# Variants of a minibinder against the sulfurtransferase GlpE

The target is the thiosulfate sulfurtransferase GlpE from Thermodesulfobacteriota.

Target sequence: MAMQSCPHRIFILNVRHVGEGMNATITPQELQDMLAANTATVCDVRRLADYEADPRTIPGAAWHDPDQVDEWAAQLPKDKPVAIYCVRGGSVSKSVQAALGQKGFDVQYVEGGLAAWDEAHK

Starting binder sequence: SIRDVIRRIKDWIRENGGGVSEEEYSLLAKELVYEYLEGDEDYDEEDKEYLVQMVLERIRDWLNQ

Folding the sequences together gives this model.
């Protein structure tokens, strides 16, 4: 039995939501599930001006400057996937996802960003 | 900074005795945010309007304290 009880099966289950289907995005509901299960590091990567105007973050998230990914990425736990969000899930999220991915993180961003999150939690 | 924009709006409201209408400070907020973002290629018109909305929400929350 070549494949039984190997760490590969457990590893695949643990990262299934991050690597499955090659999805770059998650929905607000998927993020809410990740937060409730504490299965991801959640980073608010809104541009500084947007963060300053509304310094509220999604509960459990920490703001990190998208222009300084190299600096703060080094401080992230490397054993958890990363979920990021910006205002609307546009170019900032795509850029930060690419930068973190190059550093070896499993990264998804919230489809529609903080705006979609707020709409889902009216 | 946007923190400075918000501070300037709050100061303006205080200087006017708190009798400023939402229409008045909304116009000020839009003017200051657009001035701050003038020429910023990273902010399209939707991004600018969103930022104005967030600044206004912060001012409204502050006024309701």

Every structure and every effect on binding described here is predicted by computation, not measured.

## Contacts with target Glu52 and Val87

The first candidate carries Ile2Arg, in helix 1 of the binder. In the starting design, Ile2 rests against target Ala49, Glu52 and Ala53 and makes a backbone hydrogen bond to Glu52. The calculation strongly disfavors the mutation, and the starting design remains the running best. No reliable complex is predicted, so the new contacts are unknown. The two target alanines offer a small nonpolar surface, which probably suits a hydrophobic side chain better than a charged guanidinium group.

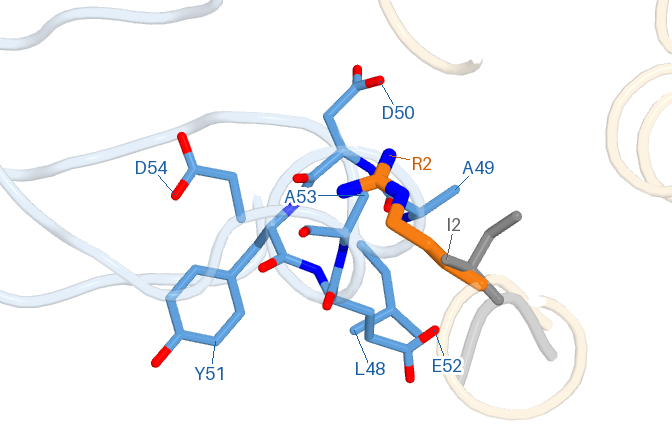
Ile2Arg is overlaid on the earlier design's pose near target Ala49, Glu52 and Ala53, with the old side chain in gray, the new one in orange and target residues in blue. The close-ups each come from a single predicted structure, whose polar contacts are dashed; the text goes by what most predictions agree on, which may be fewer bonds.

Tyr50Ser changes a residue in binder helix 3 that lies against Val87, in a loop of the target. Predicted affinity is far lower than for the running best, and the binder cannot be placed with confidence. Serine is small and neutral, so it likely gives up the contact with the valine while offering nothing in exchange.

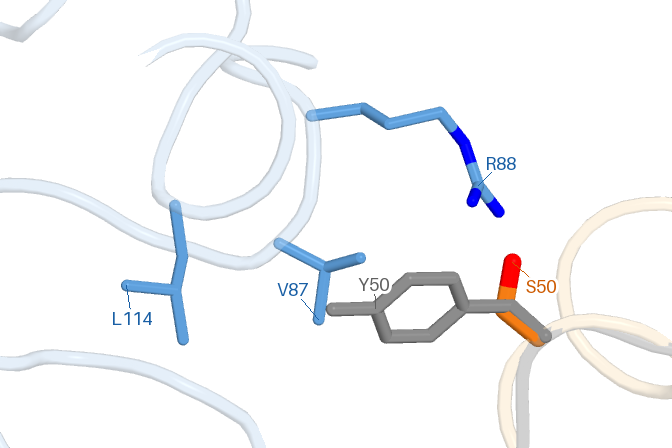
Tyr50Ser is superimposed on the earlier pose beside target Val87, Arg88 and Leu114.

Ser1Val alters the binder's N-terminal residue, which only grazes target Glu52. This candidate is heavily disfavored by the calculation and yields no dependable binding mode. So slight a contact does not explain so large a loss. One possibility is that serine caps the start of helix 1 with its hydroxyl group, which valine cannot do.

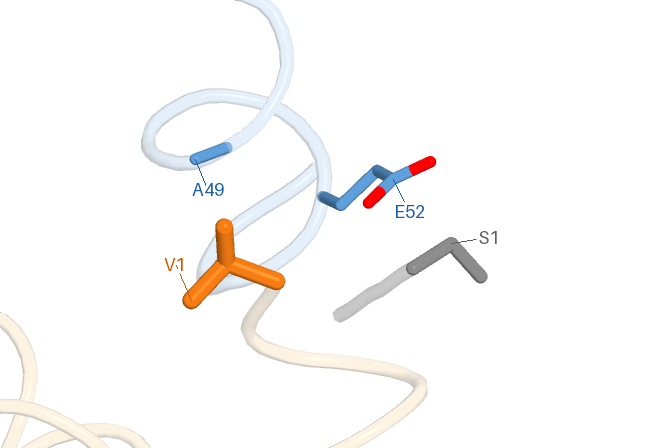
Ser1Val is shown with target Ala49 and Glu52.

Arg58Val replaces an arginine in binder helix 3 that donates a hydrogen bond to the backbone of target Glu52. The result is a much lower predicted affinity, with no trustworthy model of the complex. Valine is short and has no side-chain donor, so loss of that bond is a plausible cause. Its branched side chain is also less suited to a helix.

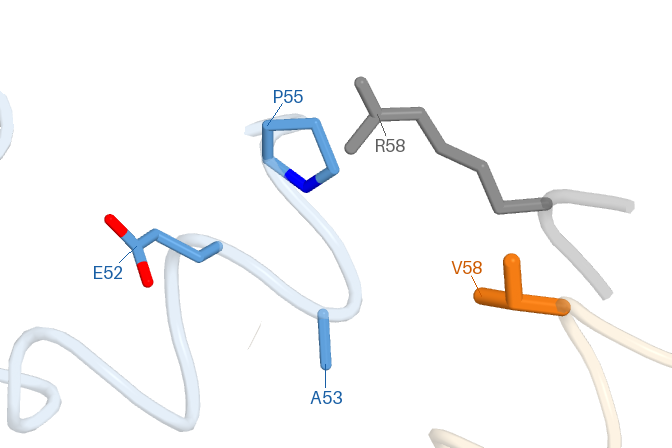
Arg58Val appears next to target Glu52, Ala53 and Pro55.

Arg58Glu exchanges the same hydrogen-bonding arginine for an acidic residue. The calculation disfavors it by a wide margin and leaves the binder's position uncertain. Glutamate is well suited to helices, so helix stability alone is unlikely to account for both results at this position. Like valine, it cannot donate a side-chain hydrogen bond to a backbone carbonyl, and its charge may also be repelled by target Glu52.

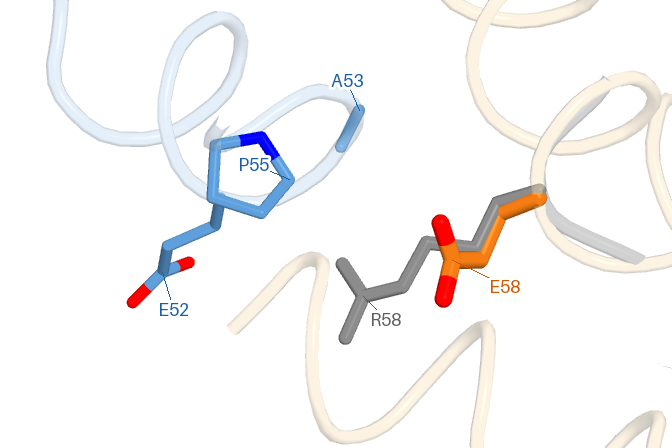
Arg58Glu is laid onto the earlier pose with target Glu52, Ala53 and Pro55.

Ile2Val + Arg58Lys makes two conservative changes, one at the binder's contact with target Ala49, Glu52 and Ala53, and one at its hydrogen bond to the Glu52 backbone. Predicted affinity is far lower, and no convincing complex emerges. Valine may cover less of the nonpolar patch, and lysine may lack the reach and bonding geometry of arginine. Neither mutation is tested alone, so the loss cannot be assigned to either.

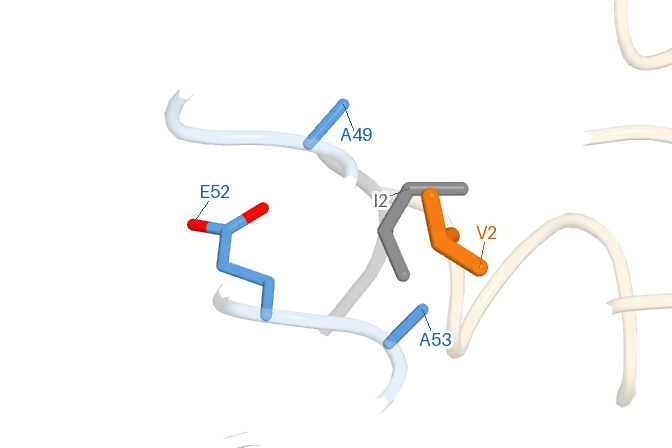
The Ile2Val mutation of this pair is shown against target Ala49, Glu52 and Ala53.

## Target Arg47, Arg88 and the neighboring helix

Arg3Ser + Tyr43Ala shortens two binder side chains. Arg3 lies along target Glu52 and forms a salt bridge with it, while the loop residue Tyr43 leans on target Arg47 and Asp50 and hydrogen-bonds to that aspartate. The pair is strongly disfavored by the calculation, which finds no reliable placement. Serine cannot form the salt bridge, and alanine has neither ring nor hydroxyl, so either change or both could be responsible.

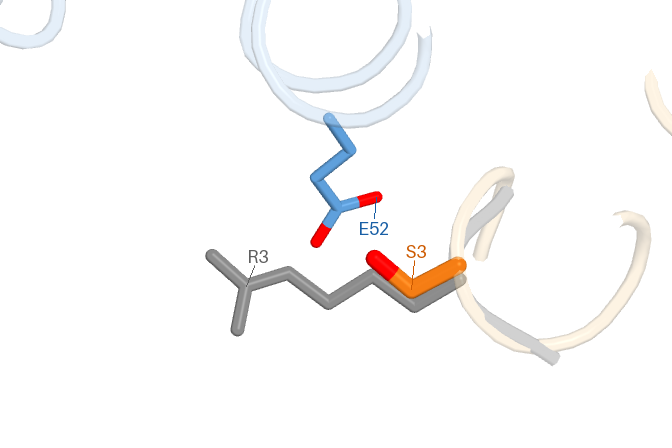
Arg3Ser is overlaid on the earlier pose beside target Glu52.

The next candidate is Asp42Pro + Val55Gly. Binder Asp42, in a loop, makes a backbone hydrogen bond to target Arg47, and binder Val55, in helix 3, has only marginal contact with target Ala53. Against the running best, predicted affinity is much lower, and the bound arrangement is unresolved. Both mutations may act through the backbone: proline restricts the loop and lacks an amide hydrogen, while glycine tends to destabilize a helix. Their separate effects are unknown.

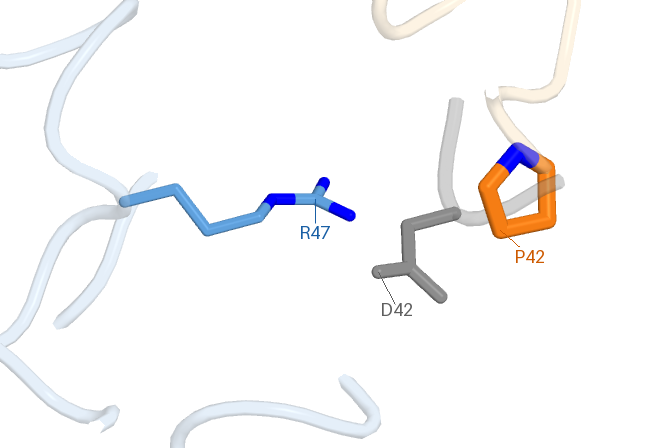
Asp42Pro is superimposed on the earlier pose next to target Arg47.

Tyr50Asp puts a carboxylate in place of the binder tyrosine that contacts target Val87. The calculation favors this candidate, which becomes the running best, and the mutation is carried forward. Binder Asp50 keeps contact with target Val87, also lies against Arg88, and forms a salt bridge with that arginine. Nearby, binder Met54 gains contact with target Asp50, binder Glu46 no longer packs against target Arg88, and binder Asp47 loses its salt bridge to Arg88. Since serine is disfavored at this position, the benefit probably comes from pairing a negative charge with the arginine rather than from simply removing the ring.

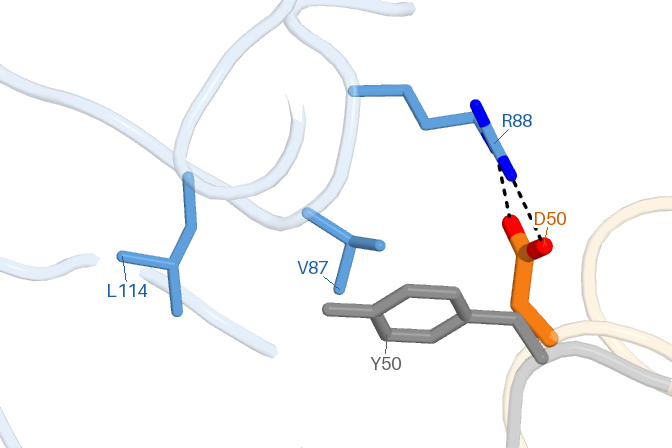
Tyr50Asp is shown with target Val87, Arg88 and Leu114.

Arg3Tyr + Tyr43Gln is made on this new background, where binder Arg3 contacts target Glu52 and pairs with its charge, and binder Tyr43 rests on target Arg47 and Asp50. Predicted affinity is far lower than for the running best, and the model gives no credible complex. These replacements are larger than the earlier serine and alanine, which suggests that bulk alone is not enough. Both candidates remove the charge at position 3 and the ring at position 43 together, so neither reveals which matters more.

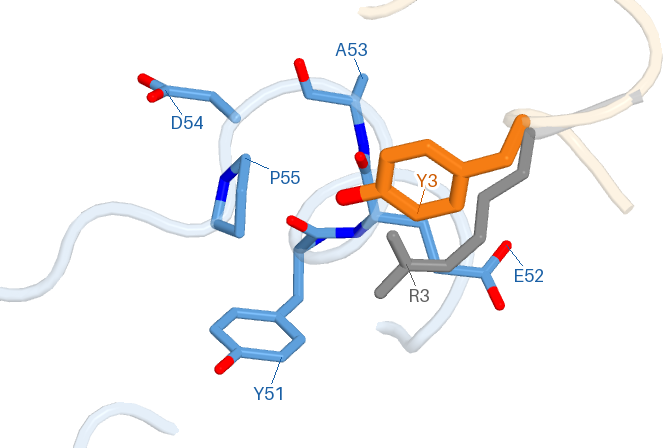
Arg3Tyr is laid onto the earlier pose near target residues Tyr51 to Pro55.

Ile2Trp + Glu46Gln enlarges the binder residue facing target Ala49, Glu52 and Ala53, and neutralizes a helix 3 glutamate that still forms a salt bridge with target Arg88. The calculation strongly disfavors the combination and cannot dock it with confidence. Tryptophan may be too bulky to fit against the target helix, and glutamine cannot keep the charge pair. Either could account for the result.

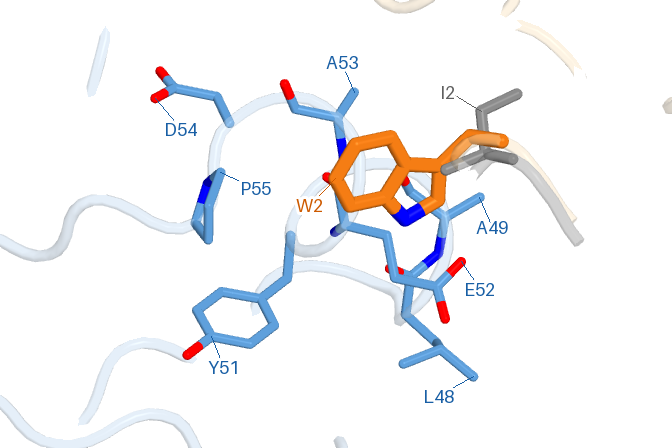
Ile2Trp is overlaid on the earlier pose among target residues including Ala49, Glu52 and Ala53.

## The patch around target Ala49 and Ala53, and the binder's periphery

Glu22Ile + Lys48Arg changes residues in binder helices 2 and 3, neither of which has a persistent contact with the target. Predicted affinity is lower, so the running best is unchanged. The new side chains make no lasting contact either, and the interface does not explain the loss. An effect on the binder's own fold or charge is possible.

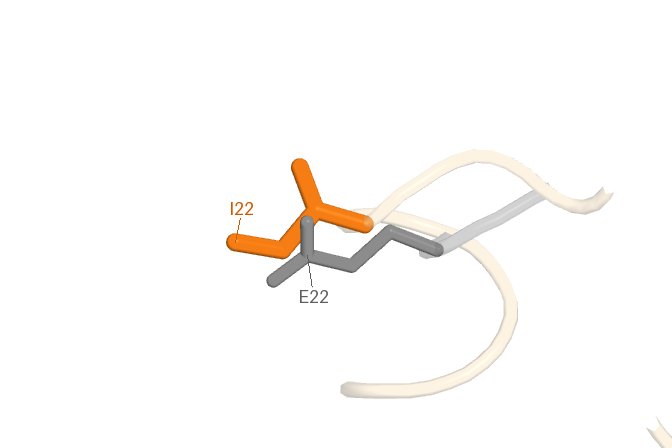
Glu22Ile is shown with no target residue near enough to be drawn.

Ile2Met substitutes an unbranched side chain for the isoleucine that touches target Ala49, Glu52 and Ala53. Predicted affinity is higher, and Ile2Met joins Tyr50Asp in the running best. Binder Met2 keeps both alanine contacts and the backbone hydrogen bond to target Glu52, although it no longer packs against that glutamate. Binder Ile6 also comes into contact with target Ala53. Flexible, nonpolar methionine may let helix 1 settle more closely onto the target. This reading agrees with the losses for charged arginine and, less directly, for the pairs containing short valine or bulky tryptophan.

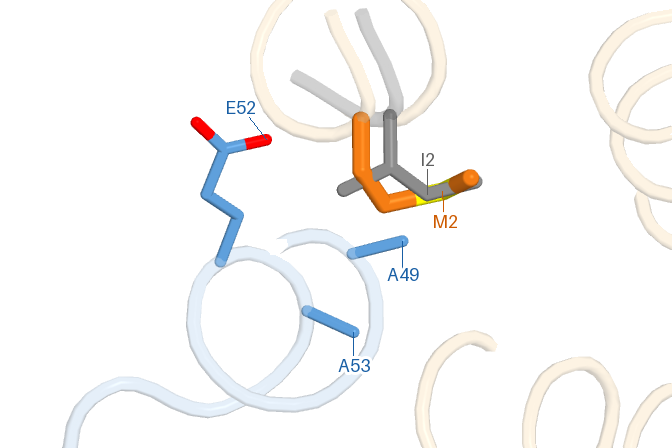
Ile2Met appears beside target Ala49, Glu52 and Ala53.

Glu57Asn removes a negative charge from a position in binder helix 3 that does not consistently touch the target. Predicted affinity is essentially unchanged, and the mutation is not carried forward. Asn57 likewise stays out of the interface, which probably explains why this position tolerates a change when the adjacent Arg58 is so sensitive.

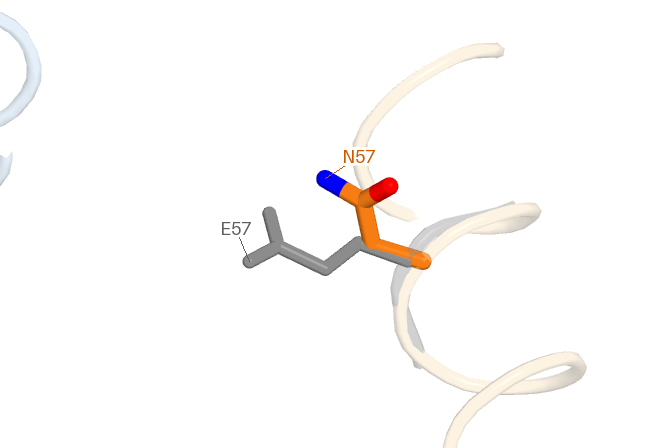
Glu57Asn is shown without target residues, as none lies close enough to draw.

Asp50Tyr + Leu51Asn alters two neighbors in binder helix 3. Binder Asp50 contacts target Val87 and Arg88 and forms a salt bridge with the latter, while Leu51 sits against target Ala49. This candidate is heavily disfavored by the calculation, with no well-defined complex. Restoring tyrosine undoes a favored mutation, but the starting design has a modelled interface with that same tyrosine. Placing polar asparagine against the target alanine therefore probably adds to the loss, although Leu51Asn is not tested alone.

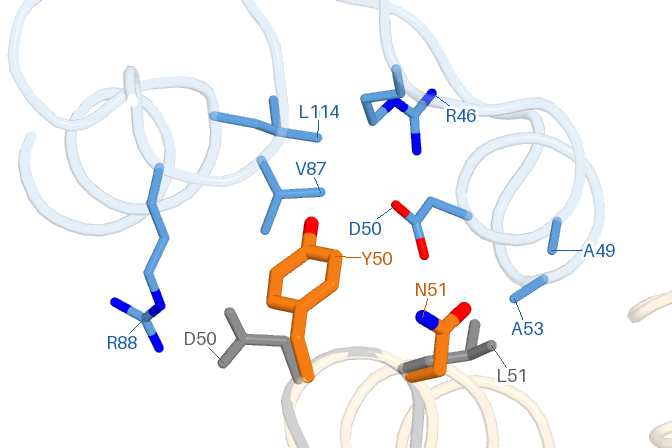
Asp50Tyr + Leu51Asn is superimposed on the earlier pose, with target residues including Ala49, Asp50, Val87 and Arg88.

Leu27Arg + Met54Ala combines a change in binder helix 2, where Leu27 has no regular contact with the target, with a truncation in helix 3, where Met54 lies against target Asp50. The calculation strongly favors the pair, and both mutations enter the running best. Arg27 makes no sustained target contact, and Ala54 only brushes target Ala53. The new interactions are with target Asp50: binder Leu51 now packs against it, and binder Tyr43 regains the hydrogen bond it makes in the starting design. Removing the methionine may give these residues room to approach the aspartate. Arg27 could also contribute through the binder's fold or surface charge, so the gain belongs to the pair.

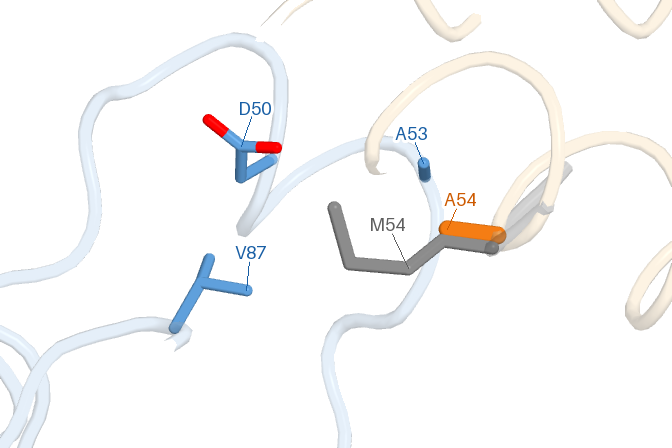
Met54Ala is shown with target Asp50, Ala53 and Val87.

## The interface as a whole

The best design of the series carries Ile2Met + Leu27Arg + Tyr50Asp + Met54Ala. Its predicted affinity is far higher than that of the starting design, and its interface is modelled with confidence.

Final binder sequence: SMRDVIRRIKDWIRENGGGVSEEEYSRLAKELVYEYLEGDEDYDEEDKEDLVQAVLERIRDWLNQ

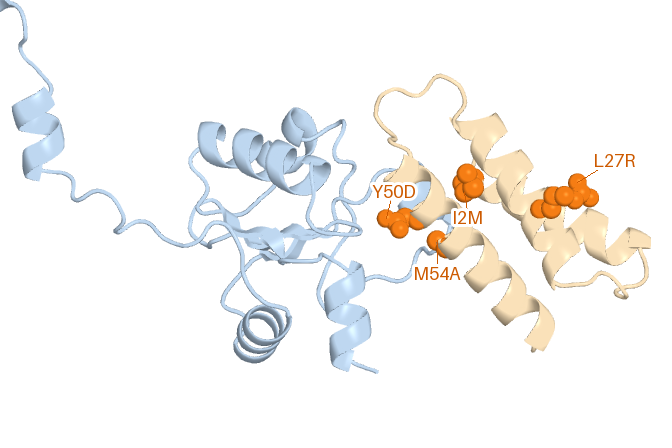
The whole final complex is shown with the target in pale blue, the binder in pale orange and the side chains that differ from the start as orange spheres.

The predictions favor a binder that covers target Ala49 and Ala53 with nonpolar side chains of moderate size. Methionine is the preferred residue among those tried at binder position 2, supported by Ile6 and Leu51. At the edge of this patch, binder Arg3 lies against target Glu52, and binder Arg58 supplies a long hydrogen-bond donor to the backbone of target Glu52 and Ala53.

At the target's loop arginines, the predictions favor acidic partners. Binder Asp50 pairs with target Arg88 while touching Val87, and binder Asp47 pairs with target Arg47, which also shares a backbone hydrogen bond with binder Asp42. Binder Tyr43 rests on that same arginine and hydrogen-bonds to target Asp50. A small residue at binder position 54 is favored when accompanied by arginine at position 27.

The single changes that the predictions advise against are arginine at binder position 2, serine at position 50, valine at position 1, and valine or glutamate at position 58. With less certainty about the individual cause, the paired mutations also argue against a shorter or much bulkier residue at position 2, lysine at position 58, a neutral residue at position 46, a polar residue at position 51, losing Arg3 and Tyr43 together, and putting proline and glycine into the loop and helix that support the interface.